# Side-chain preferences of a minibinder against a DUF2283 protein

The target was a bacterial DUF2283 domain-containing protein, possibly represented by a single domain. Its binding site consisted mainly of β-strands, with hydrophobic side chains bordered by charged ones.

Target sequence: MDKIKVIHDAVAHTLTVWLDDPGMEHVCEETADEVVLMKDAHGRIIGFEVLHYRPADAVEGLAVETVVRTGGE

Starting minibinder, 94 residues: SRRALRRFRRYARRVRRAAERAGESPAEVESVVTKLERAFYSLQGPEAARAQGLEPVEVEVRTPTEPVPPDNPAEDPFLTARTRRALREERARQ

Backbone model:
């Protein structure tokens, strides 16, 4: 798999990264590190979600993505 | 930039710890972390990934402003994991 999908939810304060097809999700498991692991039916990690993605973290993370994508911001 | 790299490495460590605490094999943990490194550098352009000796990967970035109400919301990749879990639990109760 050579495509990674990044979803920043500014309302829920999460950053989700899909490493494989989201349709394969069988279960999601919240961990003690404020990261949710999304797994397929075979227990393989197909994505993860960073919880409590703070406004400062959101700006910093978004700034990285913005610099790469737009160049004109 | 060094600031962006520092932030990325912080989140990568959190993901690594989460996978390790969940009991994932070291190979699976490294696979996940490597894919994150590929994504981080690929966002800066394929040449940035190649400069690190990494194969570039296509990265699609979205910041949804309004939820899309799908036919099966428990499987909507734009919803948070907590929301999908809550919807699945609600359906199981019904």
């Amino acid at each position: 798999m050579d495509k990674i999908k990044v979803i920043h939810d500014a309302v829920a304060h999460t950053l989700t990264v899909w490493l494989d097809d989201p349709g394969m999700e069988h279960v999601c498991e919240e961990t003690a590190d404020e990261v949710v692991l999304m797994k397929d039916a075979h227990g393989r990690i197909i994505g993860f979600e960073v919880l409590h993605y703070r406004p400062a973290d959101a700006v910093e993370g978004l700034a990285v993505e913005t610099v790469v994508r737009t160049g004109g911001e | 930039s060094r600031r962006a790299l520092r932030r990325f490495r912080r989140y990568a460590r959190r993901v690594r710890r989460a996978a390790e605490r969940a009991g994932e094999s070291p190979a699976e943990v490294e696979s996940v972390v490597t894919k994150l490194e590929r994504a981080f550098y690929s966002l800066q352009g394929p040449e940035a990934a190649r400069a690190q000796g990494l194969e570039p990967v296509e990265v699609e970035v979205r910041t949804p402003t309004e939820p899309v109400p799908p036919d099966n919301p428990a499987e909507d990749p734009f919803l948070t994991a907590r929301t999908r879990r809550a919807l699945r639990e609600e359906r199981a109760r019904q």

All structures and outcomes were computed rather than measured, and real binding may differ.

Initially, binder helices 1 and 2 covered the target's surface around Ile45 and Phe48, a binder strand paired with target Ile4 to His8, and binder helix 4 lay near target Trp18 and Glu25. Each mutant was made from, and compared with, the current lead, the best design up to that point.

## 1. F78V/L79F

Carrying F78V/L79F, the design was predicted to bind much like the starting one. Binder loop residue Phe78 had rested on target Ile7, and its neighbour Leu79 had grazed target Glu49. Neither replacement held a steady contact, suggesting that these interactions were dispensable. The pair was dropped.

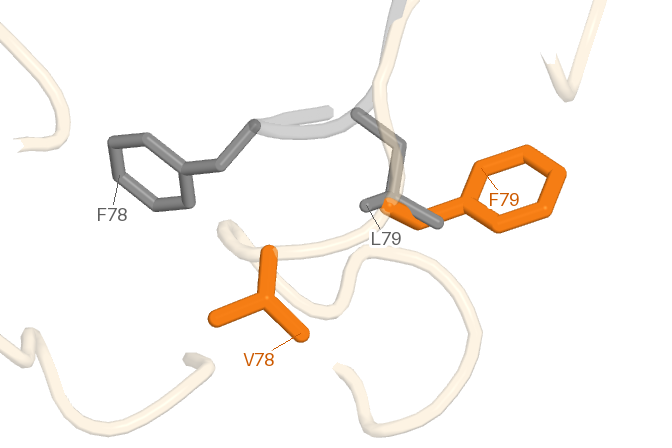
F78V/L79F, with the old binder overlaid on the new pose: old side chains are gray, new ones orange, and target residues blue in close-ups, though none is near enough here. These views use one predicted model apiece and draw its polar contacts as dashes; the text follows the consensus of the predictions, so the two can differ.

## 2. R38E

Introducing R38E produced no clear shift in predicted binding, and it was not kept. The charge reversal in helix 2 removed a salt bridge to target Asp2. The binder also moved, and new helix 1 contacts with target His52, Arg54 and Ala56 may have compensated.

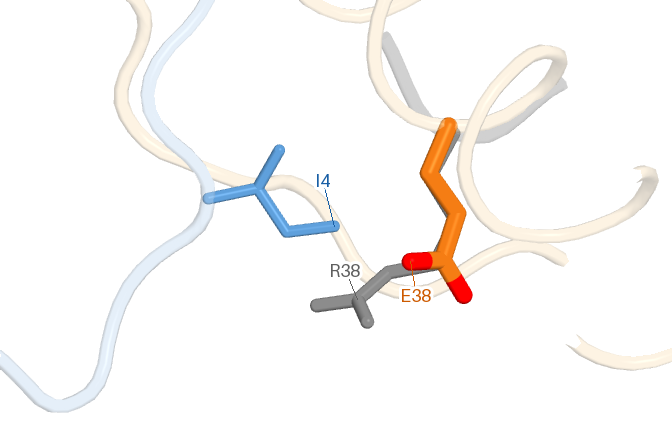
R38E near target Ile4, with the old binder overlaid on the new pose.

## 3. T80R

With T80R, the modelled complex stayed about as stable as before. This binder loop position left target Thr14 for the fringes of Pro22 and Gly23. In the shifted pose, binder Arg82 gained a salt bridge to target Asp9, perhaps offsetting hydrogen bonds lost elsewhere. The starting design remained the current lead.

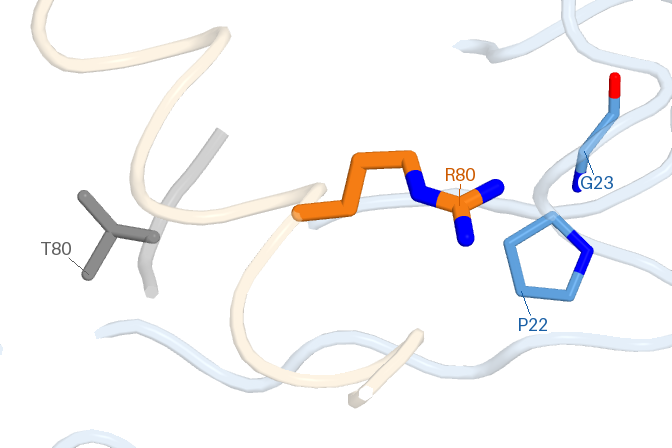
T80R near target Pro22 and Gly23, with the old binder overlaid on the new pose.

## 4. A19L/P64I

Carrying A19L/P64I, the binder was predicted to bind more strongly and became the current lead. In helix 1, Leu19 settled against target Leu37, which alanine had scarcely reached. On the binder strand, Pro64 had leaned on target Ile7, whereas Ile64 met target Asp9 and formed backbone hydrogen bonds with His8 and Ala10. Proline lacks an amide hydrogen, so replacing it plausibly extended the strand pairing, although neither mutation was tested alone.

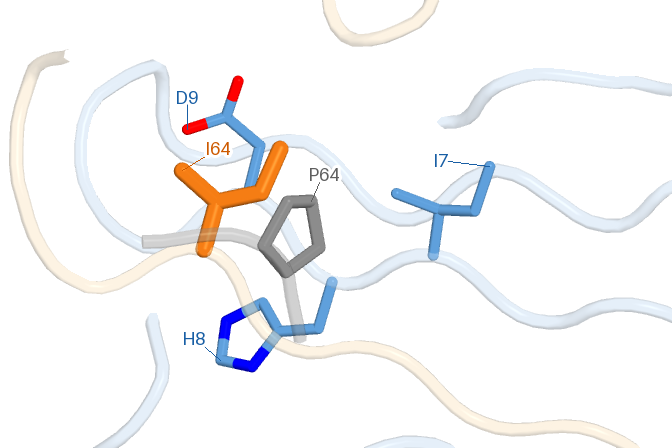
P64I beside target Ile7, His8 and Asp9.

## 5. R7Y

Introducing R7Y left predicted binding essentially unchanged. The helix 1 tyrosine kept arginine's contact with target Asp57 and added Glu60 and Gly61. These additions lay in a target loop, where extra contact may have been worth little, and arginine was retained.

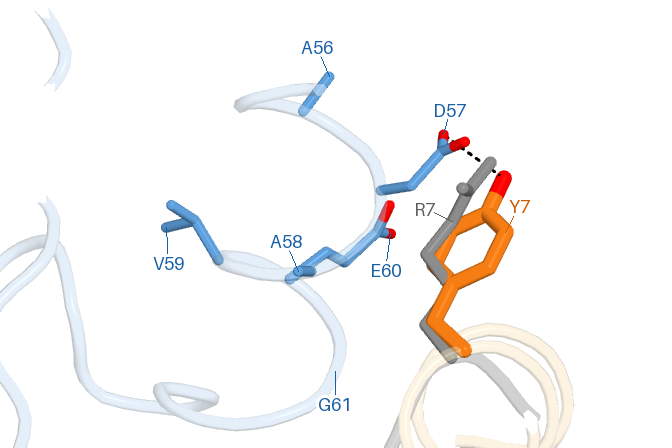
R7Y alongside target residues Ala56 to Gly61.

## 6. A39L/R62W

The computed complex was about as strong with A39L/R62W as without, and the pair was set aside. In helix 2, Leu39 reached beyond target Ile4 to Val6 and Val17. Binder Trp62 preserved arginine's backbone bonds to target Val6 and His8 while covering Lys5 and Ile7. Losses elsewhere, including the contact of binder Leu36 with target Val17, may have cancelled these gains.

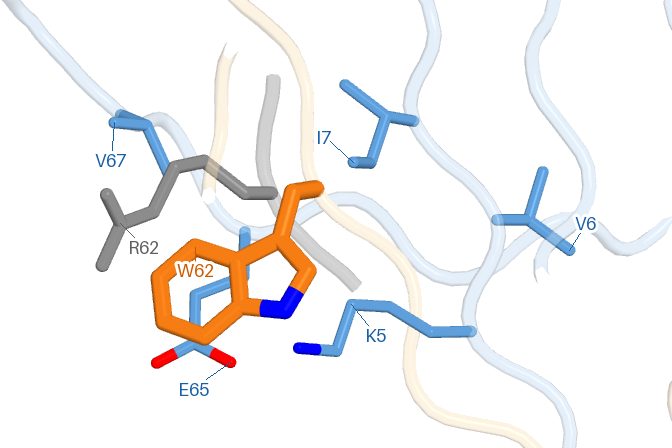
R62W with target Lys5, Val6, Ile7, Glu65 and Val67.

## 7. S42Q/V59T

Carrying S42Q/V59T, the mutant was expected to bind more weakly than the current lead. In helix 2, Gln42 brushed target Glu65 and Val67, where serine had made no steady contact. On the binder strand, Thr59 stayed loosely beside target Ile4 and Val6. The pose shifted, and binder Tyr11 lost target Leu15 and Phe48. A hydroxyl among hydrophobic neighbours may have been unfavorable, but either mutation could have been responsible, and both were discarded.

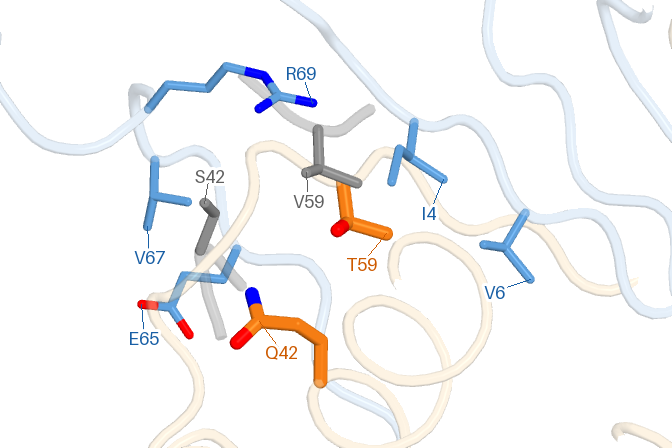
S42Q/V59T with target Ile4, Val6, Glu65, Val67 and Arg69.

## 8. D76W

Introducing D76W improved predicted binding, and the mutant became the current lead. Binder loop residue Asp76 had no steady partner, and tryptophan only skimmed target Glu25, so direct contact explained little. Removing a negative charge near that glutamate may have helped. Nearby, binder Pro77 gained a backbone hydrogen bond to target Trp18.

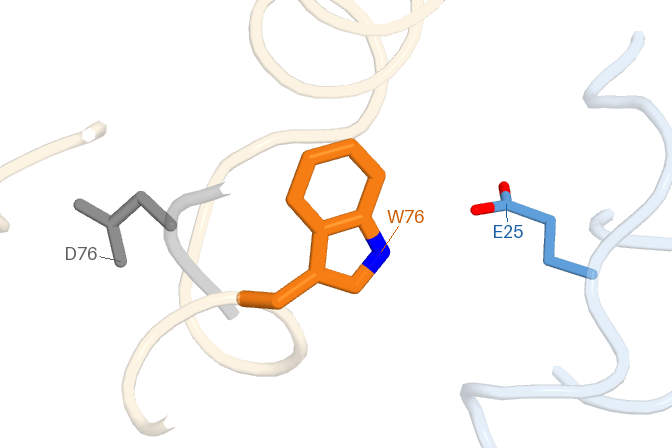
D76W near target Glu25, with the old binder overlaid on the new pose.

## 9. R62P

Owing to R62P, the modelled complex weakened, so arginine stayed. Proline touched target Ile7 and kept the backbone bond to His8, but lost the one to Val6. Since tryptophan had been tolerated here, the likely cause was proline's inability to donate a hydrogen bond within the paired strand.

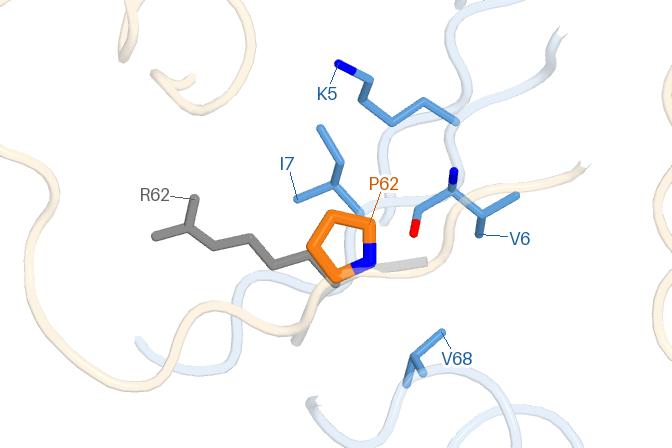
R62P with target Lys5, Val6, Ile7 and Val68.

## 10. L19F

Carrying L19F, the binder was predicted to be weaker and was not pursued. Phenylalanine kept leucine's contacts with target Leu37 and Ile45 and reached Phe48, but binder Glu28 and Val32 no longer nestled against target Ile45. The ring may have crowded helix 2 away from a space that leucine fitted.

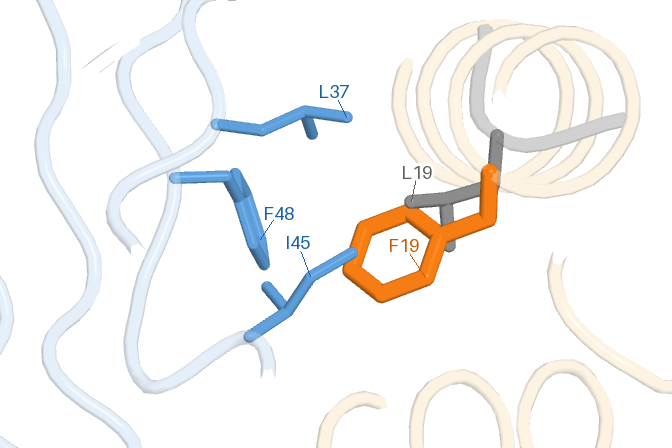
L19F among target Leu37, Ile45 and Phe48.

## 11. T63V

Introducing T63V brought no evident change in computed binding. On the binder strand, threonine had rested against target Val64, whereas valine lay loosely near His8, Val64 and Val68. The hydroxyl seemed unimportant, and the current lead stood.

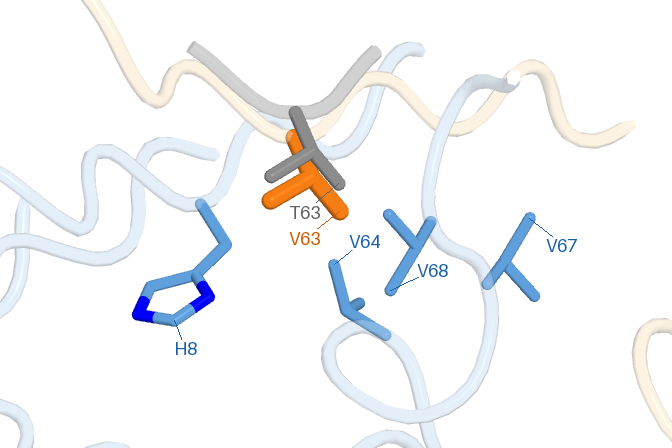
T63V with target His8, Val64, Val67 and Val68.

## 12. R84Y

R84Y weakened the predicted complex and was rejected. In helix 4, Arg84 had lain against target Trp18 and formed a salt bridge with Glu25. Tyrosine held neither, the pose shifted, and binder Pro77 and Ala81 lost hydrogen bonds to the target. A long, positive side chain apparently suited this combination of aromatic and acidic partners.

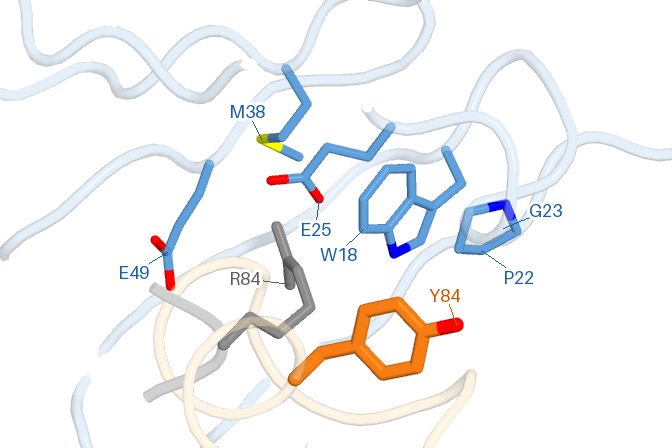
R84Y with target Trp18, Pro22, Gly23, Glu25, Met38 and Glu49.

## 13. Y11L

Carrying Y11L, the mutant was expected to bind more tightly and replaced the current lead. This helix 1 position exchanged contacts with target Val50 and Tyr53 for contact with Leu15. The smaller, wholly nonpolar side chain may have fitted the hydrophobic face of the target's strands better.

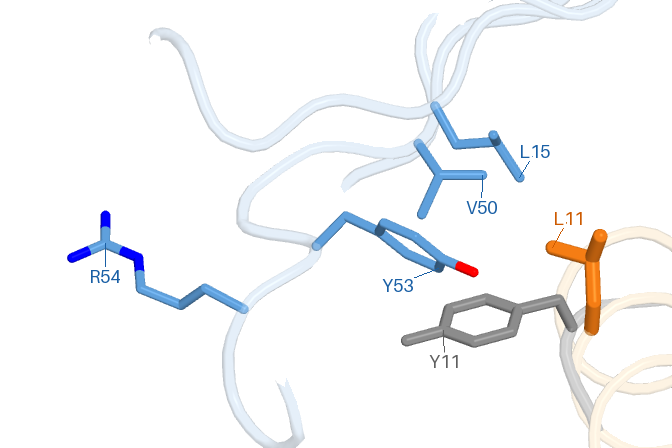
Y11L with target Leu15, Val50, Tyr53 and Arg54.

## 14. R62Y/T83E

Introducing R62Y/T83E made little difference to predicted binding, and neither was kept. Binder Tyr62 maintained the backbone bonds to target Val6 and His8 and added contact with Ile7, again suggesting that the backbone mattered most there. Binder position 83, in helix 4, had no steady target contact before or after.

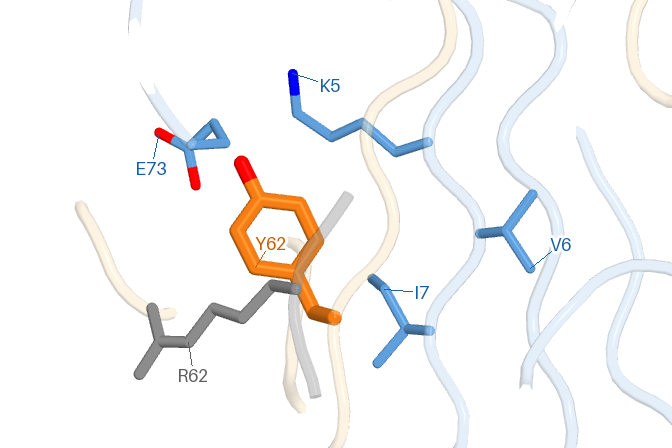
R62Y with target Lys5, Val6, Ile7 and Glu73.

## 15. L36R/E66Q

Owing to L36R/E66Q, the computed complex lost strength, and the pair was dropped. In helix 2, Leu36 had contacted target Val17 and Phe48, whereas arginine kept only Phe48. Binder loop position 66 grazed target Val11 either way. Placing a charge on the hydrophobic face was the likelier cause, though it was not isolated.

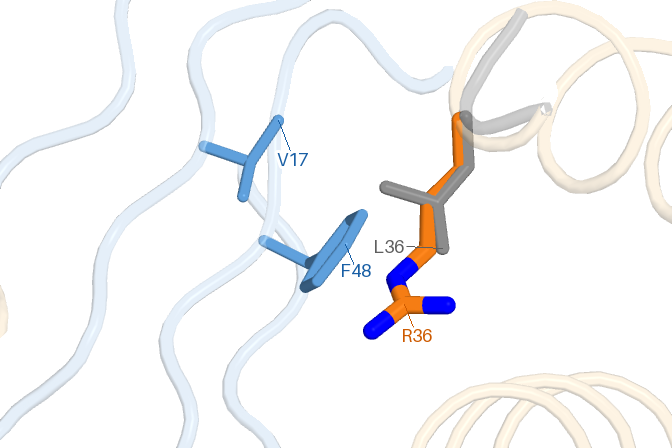
L36R beside target Val17 and Phe48.

## 16. E28Y

Carrying E28Y, the binder had lower predicted affinity, so glutamate was retained. The helix 2 tyrosine preserved the hydrogen bond to the backbone of target Ile45 and added contact with Arg44. However, binder Glu24 lost target Leu37 and binder Val32 lost target Ile45, suggesting that the ring disturbed neighbouring packing.

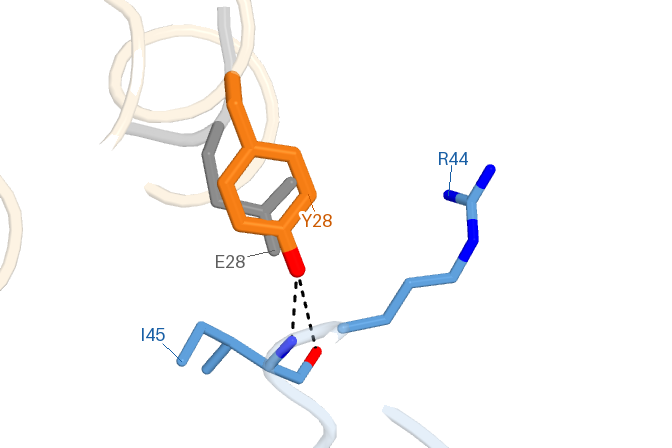
E28Y beside target Arg44 and Ile45.

## 17. L43Y

Introducing L43Y gave no appreciable shift in modelled binding and left the current lead in place. This helix 2 position traded a glancing contact with target Val67 for another with Thr66, both probably too marginal to matter.

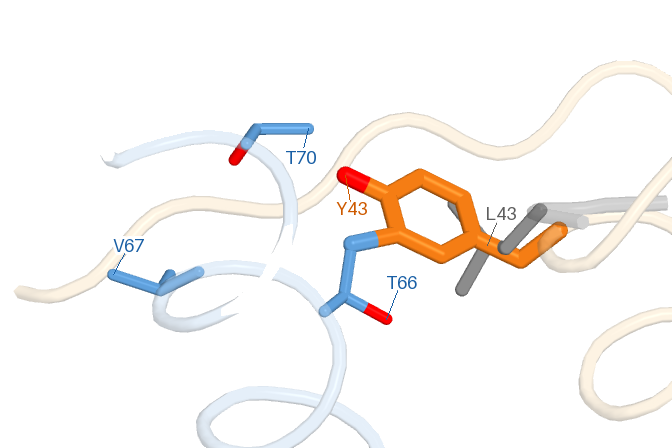
L43Y near target Thr66, Val67 and Thr70.

## 18. E58Q/P77Y

Owing to E58Q/P77Y, the predicted complex strengthened, and both loop mutations were carried forward. Binder Tyr77 kept proline's backbone bond to target Trp18 and contact with Pro22, while spreading over Lys5, Ile7 and Trp18. Binder Gln58 gave up a salt bridge to target Lys3 but stayed paired with Ile4. The broader aromatic contact offered a plausible explanation, although the mutations were not separated.

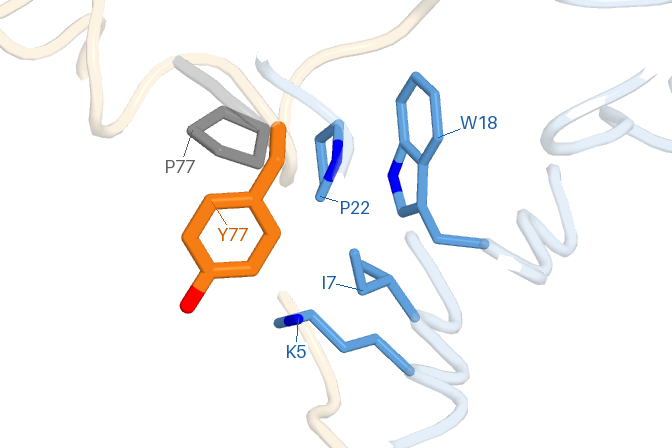
P77Y with target Lys5, Ile7, Trp18 and Pro22.

## 19. A39I/I64Y

Carrying A39I/I64Y, the mutant was predicted to bind less well and was discarded. Binder Ile39 contacted target Ile4, as alanine had. Binder Tyr64 lost isoleucine's backbone bonds to target His8 and Ala10 and only brushed Ile7. The bulky ring may have frayed the strand pairing, though a contribution from A39I could not be excluded.

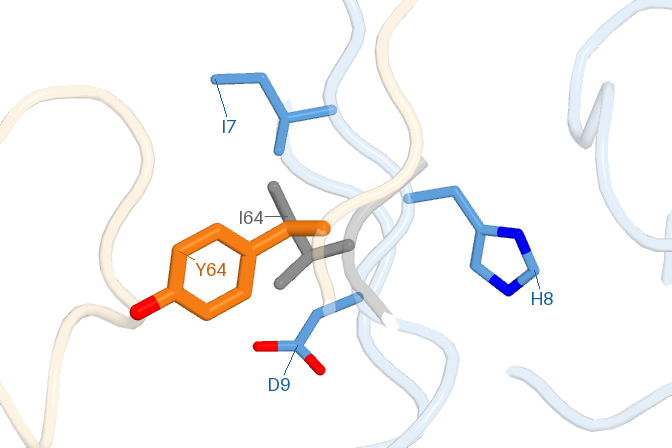
I64Y beside target Ile7, His8 and Asp9.

## The resulting design and the target's preferences

The best design combined Y11L/A19L/E58Q/P64I/D76W/P77Y. It ranked far above the start in the predictions, and its interface was modelled with confidence.

Final sequence: SRRALRRFRRLARRVRRALERAGESPAEVESVVTKLERAFYSLQGPEAARAQGLEPVQVEVRTITEPVPPDNPAEWYFLTARTRRALREERARQ

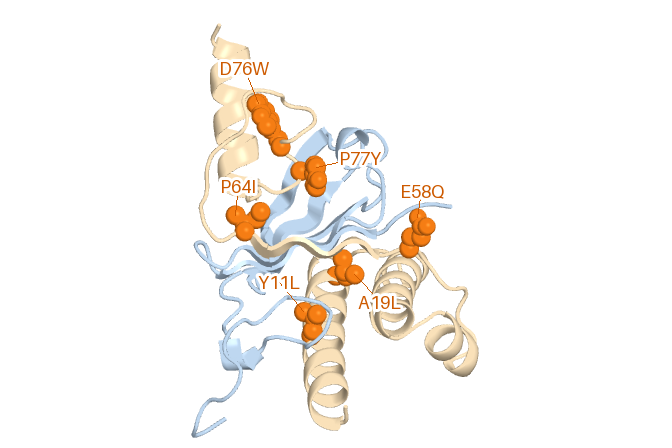
The final complex, with the target pale blue, the binder pale orange and side chains that differ from the start as orange spheres.

On the target's hydrophobic face, the predictions favored medium-sized aliphatic side chains: leucine at binder position 11 and, with less direct evidence, at 19 and 36, alongside Val15 and Val32. Along target Ile4 to Ala10, they favored continuous backbone pairing through binder positions 58, 60, 62 and 64, with isoleucine at 64 and some freedom at 62. Around target Trp18 and Glu25, they favored arginine at binder position 84, tryptophan over aspartate at 76, and tyrosine at 77, tested only with Gln58.

The mutations to avoid were proline at binder position 62, phenylalanine at 19, and tyrosine at 28 or 84. Paired mutants also cautioned against arginine at 36, tyrosine at 64 and S42Q/V59T. Added contacts alone were a poor guide to predicted binding, particularly where a larger side chain cost its neighbours their own packing.